Mutating a helical minibinder against a cysteine dioxygenase family protein

The site on this target, a cysteine dioxygenase family protein from Alcaligenaceae, poses a mixed chemical problem. Greasy and aromatic side chains lie among glycine-rich loops and several arginines, so a binder must cover nonpolar surface while accommodating exposed backbone and positive charge. The starting design is a 64-residue minibinder with two helices. Every structure and outcome described here is computed, and none is measured.

Target sequence: MIEIGNEDVETSSLLRGLVERVEAACMGAVASLPAEVGGALIECSAAGSLLRPEHRIGSASSYTRHILHADPKGRFAIVALVWQPGQYTLVHGHYTWCAYCVVQGSLQEEQYAYDRVTQQAQLTRTVDRSVGACGYGHGGTEQIHRLGNGGNEPAVSIHIYGVDGERVSTHVNRLVKAA

Starting binder sequence: MDLKNASVPQYPKEHEKFMEKREVLTDKIYVHPHLFSKEELAELKKQLQELEDEWDEFLKQVFG

Co-folded model of the target and the binder:
């Protein structure tokens, strides 16, 4: 008898619970949506693993996205990102609301301030994000950053984006030139 | 209509509409610049910046 059913059922049930909470937040007021999604993500991530083993597999060439859930109505997507050591994003803001939580390893977050006149971003702060570090925001130029794994071990984060699942790679990151 | 009170189903439609408008401009500016004069490209880039500024303001009004 294979024992995978208990862990698979628990992970599936926890992810389903997160999906239901995000769906509920999507039926409420738009203004509170990023905060409610962030709260749901924090609580569900703390309650157990949202990830199956295949969702922790990265690539040598770049950080990897694994779609965990795509809303049938196109309102949001839940995505695991796997970061091998040395893998970073470009400097970017966001075209839509998002939330994230680090669930394995740690990430380095370089934070930037946007100069609207020059349309460039200047590095202001670098912070370490360990397991349980979470954030959310509504997009635009107020949360410009570059995320990456500056450590020696793989890292994993879970992100929820306000886009259809087929739009995750094209309709979220707003690239910004660094000064 | 007061967009600050718009429902969540309306937001995905507004976001898609913005991305479609942006794509029309970025296709002209970055994919097919050879179809436009230097002056036309400057105007297109100005329109793109205005569109992105309007979107940033929309996000502040809705979520801020």
């Amino acid at each position: 008898m294979i024992e995978i059913g208990n862990e698979d059922v628990e992970t599936s049930s926890l992810l389903r619970g997160l999906v239901e909470r995000v769906e509920a937040a999507c039926m409420g007021a738009v203004a509170s949506l990023p905060a409610e999604v962030g709260g749901a993500l924090i609580e569900c991530s703390a309650a157990g693993s949202l990830l199956r083993p295949e969702h922790r597999i990265g690539s040598a060439s770049s950080y990897t996205r694994h779609i965990l859930h795509a809303d049938p109505k196109g309102r949001f997507a839940i995505v695991a990102l796997v970061w091998q050591p040395g893998q970073y994003t470009l400097v970017h803001g966001h075209y839509t609301w998002c939330a994230y939580c680090v669930v394995q390893g740690s990430l380095q977050e370089e934070q930037y301030a946007y100069d609207r006149v020059t349309q460039q971003a200047q590095l202001t702060r670098t912070v370490d994000r360990s397991v349980g570090a979470c954030g959310y925001g509504h997009g635009g130029t107020e949360q410009i950053h570059r995320l990456g794994n500056g450590g020696n071990e793989p890292a994993v984060s879970i992100h929820i984006y306000g886009v259809d699942g087929e739009r995750v790679s094209t309709h979220v990151n707003r690239l910004v030139k660094a000064a | 209509m007061d967009l600050k009170n718009a429902s969540v189903p309306q937001y995905p439609k507004e976001h898609e509409k913005f991305m479609e408008k942006r794509e029309v401009l970025t296709d002209k500016i970055y994919v097919h610049p050879h179809l436009f004069s230097k002056e036309e490209l400057a105007e297109l880039k100005k329109q793109l910046q205005e569109l992105e500024d309007e979107w940033d303001e929309f996000l502040k009004q809705v979520f801020g």

Each step mutates the current lead, initially the starting design, and is compared with it. All mutations are in the binder.

Step 1. The pair p.Ala6Leu and p.Tyr11Phe outperforms the starting design in silico and becomes the current lead. Position 6, in the N-terminal loop, only grazes target Val30 before and after. In helix 1, Phe11 gives up the tyrosine's hydrogen bond to target Thr96 but rests against that residue and Trp97. The hydroxyl thus seems dispensable, although neither mutation can be credited alone.

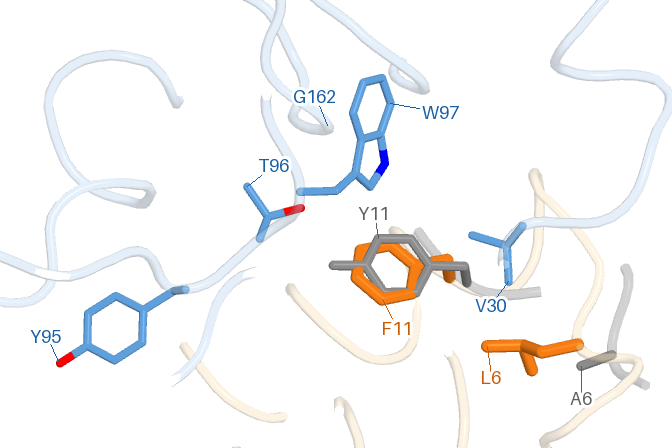
Binder p.Tyr11Phe and p.Ala6Leu near target Val30, Thr96 and Trp97, with old side chains gray, new ones orange and target residues blue. Throughout, dashed lines are the polar contacts of just the one model drawn; some don't hold up in repeat predictions, and the text doesn't count them.

Step 2. With p.Leu6Trp, p.Arg22Ile and p.Leu59Trp, the design underperforms severely in silico and is discarded. No reliable binding pose emerges, so new contacts cannot be read. Isoleucine cannot reproduce the hydrogen bond from Arg22 in helix 1 to target Tyr95, and tryptophan may be too bulky where Leu59 in helix 2 meets target Gly139.

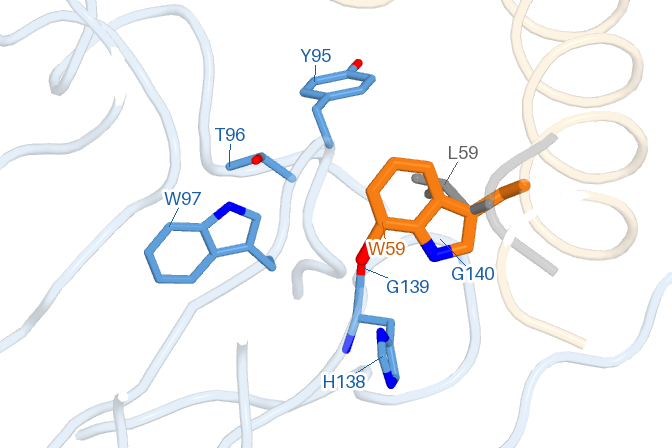
Binder p.Leu59Trp with target Tyr95, Trp97, His138 and Gly139.

Step 3. Combining p.Val8Leu and p.Met19Ser in helix 1 gives a design that underperforms greatly in silico and is dropped. Leu8 keeps valine's contacts with target Cys26, Val30 and Leu33 but loses Arg75. Met19 lies against target Tyr95 and His171, whereas the short, polar serine hardly reaches His171. Lost nonpolar coverage is a plausible cause.

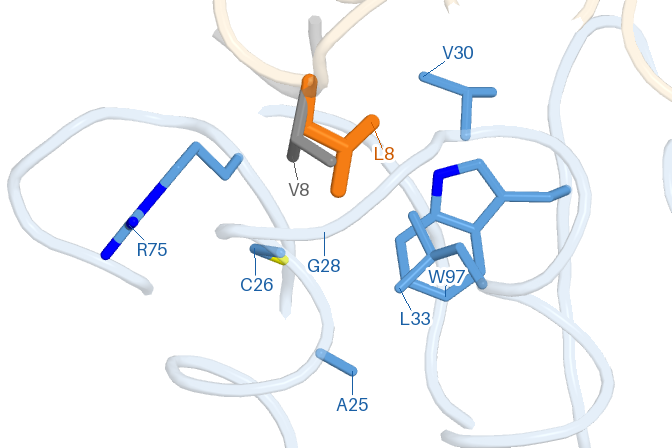
Binder p.Val8Leu with target Cys26, Val30, Leu33 and Arg75.

Step 4. Mutations p.Glu16Gln and p.Leu59Phe underperform the current lead by a wide margin in silico and are not kept. Neutralizing Glu16 in helix 1 removes its salt bridge to target Arg167. Phe59 spreads beyond target Gly139 to Tyr95, Thr96 and His138, but the added contact either fails to compensate or itself crowds the site.

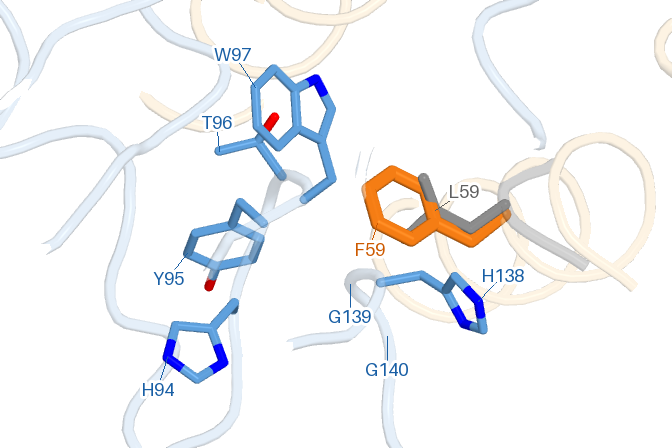
Binder p.Leu59Phe with target Tyr95, Thr96, His138 and Gly139.

Step 5. The variant carrying p.Pro12His and p.Arg22Gln outperforms in silico and takes over as the current lead. Pro12 in helix 1 only skims target Gly74 and Arg75, while histidine settles against both and hydrogen-bonds to the Lys73 backbone. Gln22 retains the hydrogen bond to target Tyr95 without arginine's packing. New backbone hydrogen bonds, from binder Leu6 to target Val30 and binder Val8 to target Gly28, may also contribute.

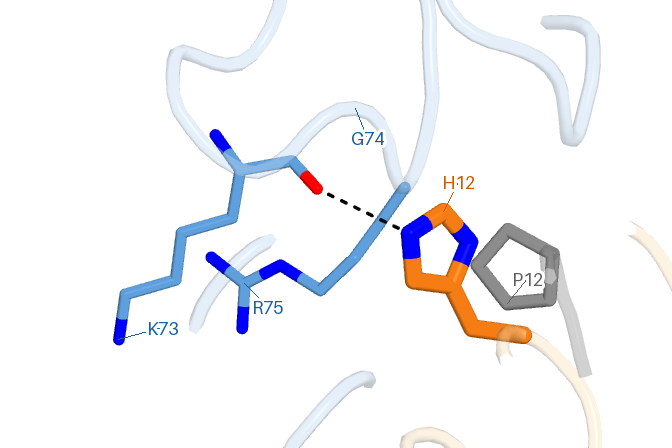
Binder p.Pro12His with target Lys73, Gly74 and Arg75.

Step 6. Together, p.His15Thr and p.Trp55Met underperform heavily in silico, and both are set aside. His15 in helix 1 touches target Thr96 and Val163 and hydrogen-bonds to the Gly162 backbone. Trp55 in helix 2 lies against target Tyr95 and hydrogen-bonds to its backbone. Both replacements make only glancing contact, suggesting that this region suits rings that also carry a polar nitrogen.

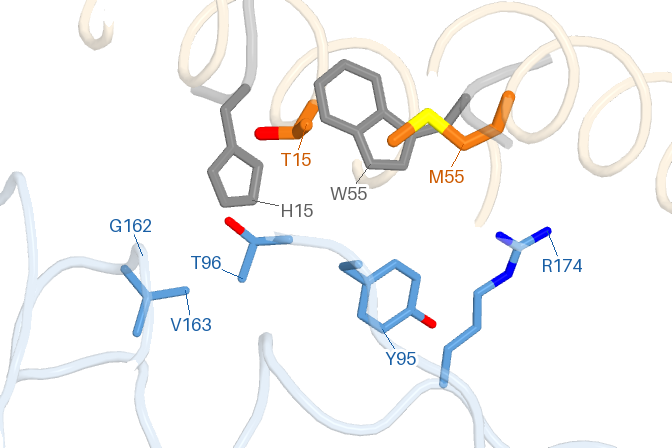
Binder p.His15Thr and p.Trp55Met with target Tyr95, Thr96, Gly162 and Val163.

Step 7. Pairing p.Asp53Tyr with p.Leu59Phe in helix 2 yields a design that strongly underperforms in silico and is not retained. Asp53 forms a salt bridge with target Arg174, whereas tyrosine merely brushes Arg116, although binder Asp56 picks up the bridge. Phe59 again reaches target Thr96 and His138. Its presence in two poor designs casts suspicion on the ring, but both also lose an acid.

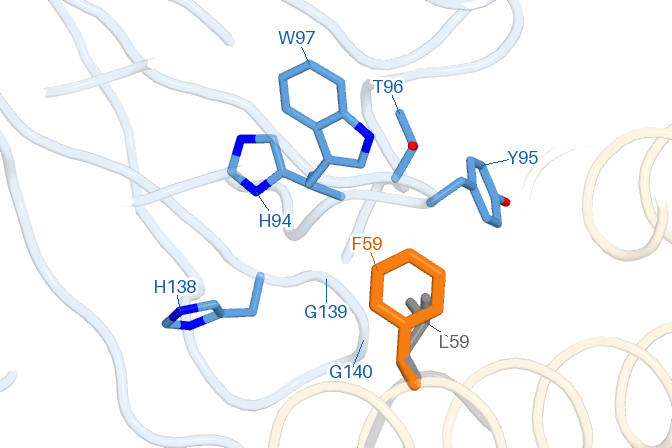
Binder p.Leu59Phe with target Thr96, His138 and Gly139.

Step 8. The set p.Pro9Met, p.His12Lys and p.Gln49Ile roughly matches the current lead in silico and is not adopted. In helix 1, Met9 trades a faint contact with target Cys26 for packing against Arg75. Lys12 stays on target Gly74 and Arg75 but lacks the hydrogen bond to Lys73. In helix 2, Ile49 meets target Gln119 as glutamine does. Gains and losses may cancel.

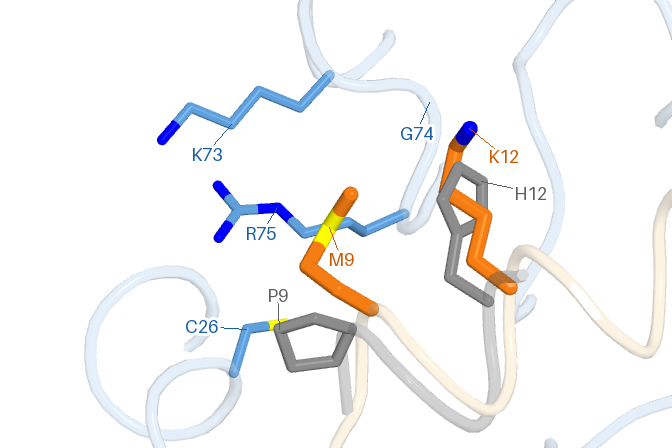
Binder p.His12Lys and p.Pro9Met with target Cys26, Lys73, Gly74 and Arg75.

Step 9. With p.Glu52Lys and p.Val62Arg in helix 2, the design underperforms markedly in silico, leaving the current lead in place. Glu52 hydrogen-bonds to target Tyr95 and forms a salt bridge with Arg174. Lysine loses both and brings positive charge beside that arginine, a likely penalty. Val62 has slight contact with target Val30 and Ala31, and Arg62 finds no stable partner.

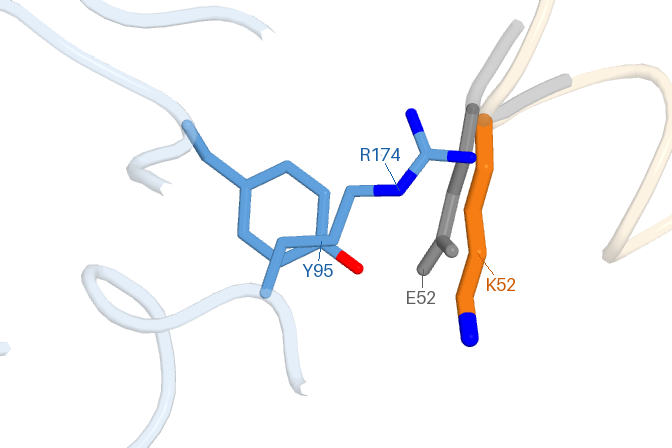
Binder p.Glu52Lys with target Tyr95 and Arg174.

Step 10. The combination of p.Glu23Lys and p.Gln49Ile underperforms in silico and is passed over. Glu23 in helix 1 has a salt bridge to target Arg167 and a hydrogen bond to His171, and lysine keeps neither. Ile49 still meets target Gln119 and is tolerated in step 8, so the charge reversal is the likelier cause.

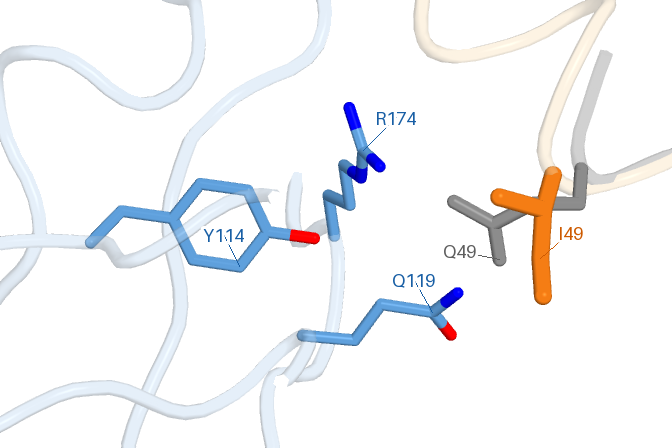
Binder p.Gln49Ile with target Tyr114, Gln119 and Arg174.

Step 11. Introducing p.Gln49Tyr and p.Asp56Asn in helix 2 leaves performance about level in silico, and the current lead stands. Tyr49 loses contact with target Gln119. Asn56 gives up the salt bridge to target Arg116 but preserves hydrogen bonds to the backbone and side chain of Thr141. Those bonds may matter more here than charge, though a new salt bridge from binder Lys60 to target Glu142 could mask a loss.

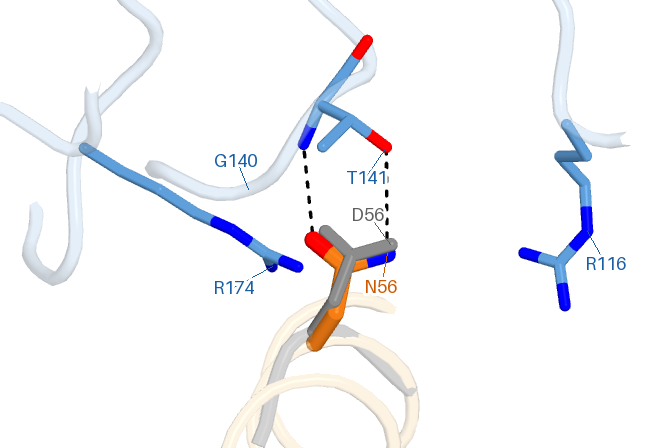
Binder p.Asp56Asn with target Arg116, Gly140 and Thr141.

Step 12. A design bearing p.Met19Tyr, p.Glu52Arg and p.Lys60Arg underperforms in silico and goes no further. Tyr19 keeps contact with target His171 but exchanges Val163 and Arg167 for Tyr95. Arg52 still hydrogen-bonds to target Tyr95, yet cannot form a salt bridge with Arg174. Arg60 in helix 2 gains one with target Glu142 while remaining near the like-charged Arg116. As in step 9, a positive residue at 52 is suspect.

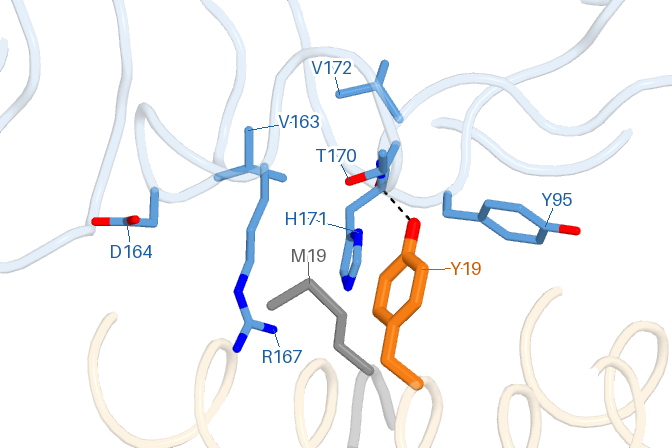
Binder p.Met19Tyr with target Tyr95, Val163, Arg167 and His171.

Step 13. Mutations p.Met19Ala and p.Leu59Pro underperform drastically in silico and are abandoned. The complex cannot be modelled with confidence. Alanine is probably too short to replace methionine against target Val163, Arg167 and His171, and proline may distort helix 2 where it meets target Gly139.

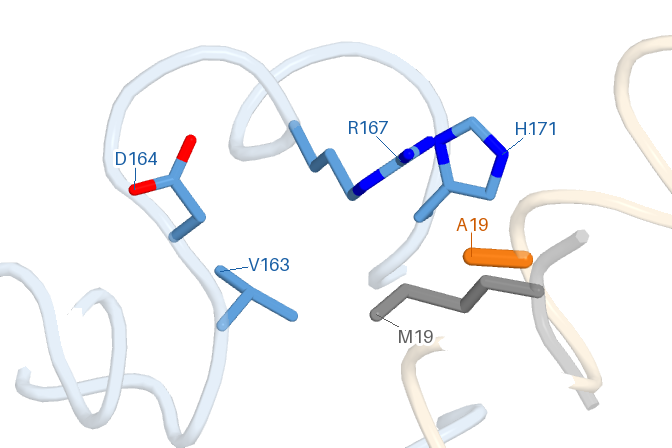
Binder p.Met19Ala with target Val163, Arg167 and His171.

Step 14. The set p.His12Lys, p.Gln22Arg and p.Gln49Ile outperforms in silico and becomes the current lead. Lys12 retains only target Gly74 among histidine's partners, and Ile49 stays against target Gln119. The restored Arg22 adds packing to the hydrogen bond with target Tyr95, and binder His15 also returns to that ring. Step 8 shares Lys12 and Ile49 without a gain, which points toward Arg22, although that design also carries Met9.

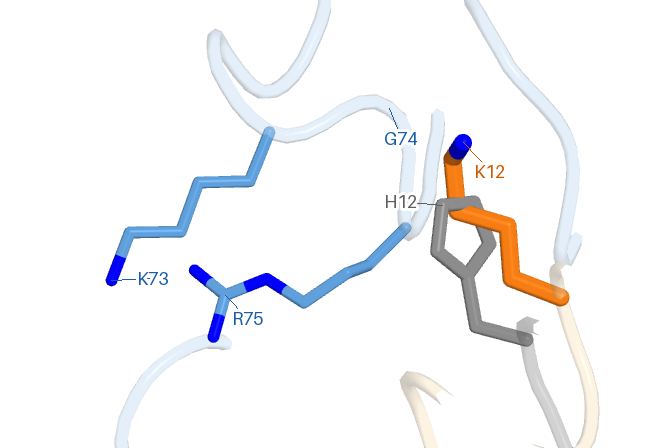
Binder p.His12Lys with target Lys73, Gly74 and Arg75.

Step 15. With p.Val8Trp and p.Glu52Leu, the design underperforms sharply in silico and is not carried forward. Trp8 keeps valine's partners, adds target Trp97 and Gly162, and hydrogen-bonds to the Arg75 backbone. Binder Phe11 and Phe63 both lose Trp97, however, perhaps displaced by the larger ring. Leu52 touches target Arg174 but forfeits the salt bridge and the hydrogen bond to Tyr95.

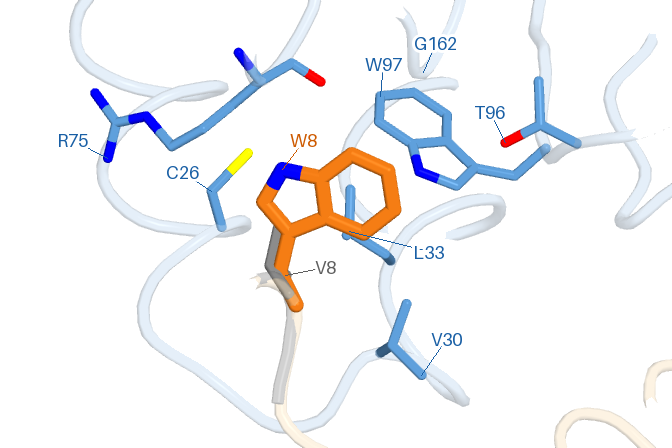
Binder p.Val8Trp with target Val30, Arg75, Trp97 and Gly162.

The best design overall comes from step 14. It differs from the start by p.Ala6Leu, p.Tyr11Phe, p.Pro12Lys and p.Gln49Ile, outperforms it by a wide margin in silico, and has a confidently predicted interface.

Final binder sequence: MDLKNLSVPQFKKEHEKFMEKREVLTDKIYVHPHLFSKEELAELKKQLIELEDEWDEFLKQVFG

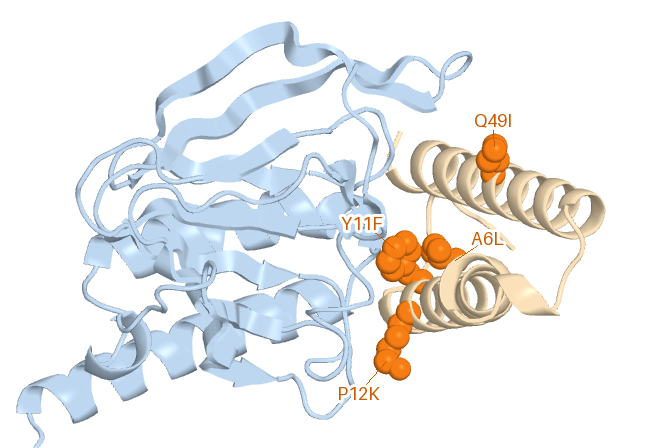
The whole final complex, with the target pale blue, the binder pale orange and side chains that differ from the start as orange spheres.

The predictions favor a binder that surrounds target Tyr95. Phe18 and Met19 supply nonpolar packing, while His15, Arg22, Glu52 and Trp55 combine packing with hydrogen bonds to that tyrosine or nearby backbone. On the greasy surface around target Val30 and Trp97, they favor Leu6, a compact Val8 and aromatic rings at 11 and 63. Acidic side chains suit the target's arginines, especially Glu52 opposite Arg174, while aspartate or asparagine at 56 can engage target Thr141. Positions 12 and 49 accept varied chemistry.

Because mutations arrive in groups, the cautions remain inferences. The predictions disfavor larger residues at 8, small ones at 19, aromatics or proline at 59, replacing the His15 and Trp55 rings together, and removing the acid at 16, 23, 52 or 53. Additional contacts alone do not ensure stronger predicted binding.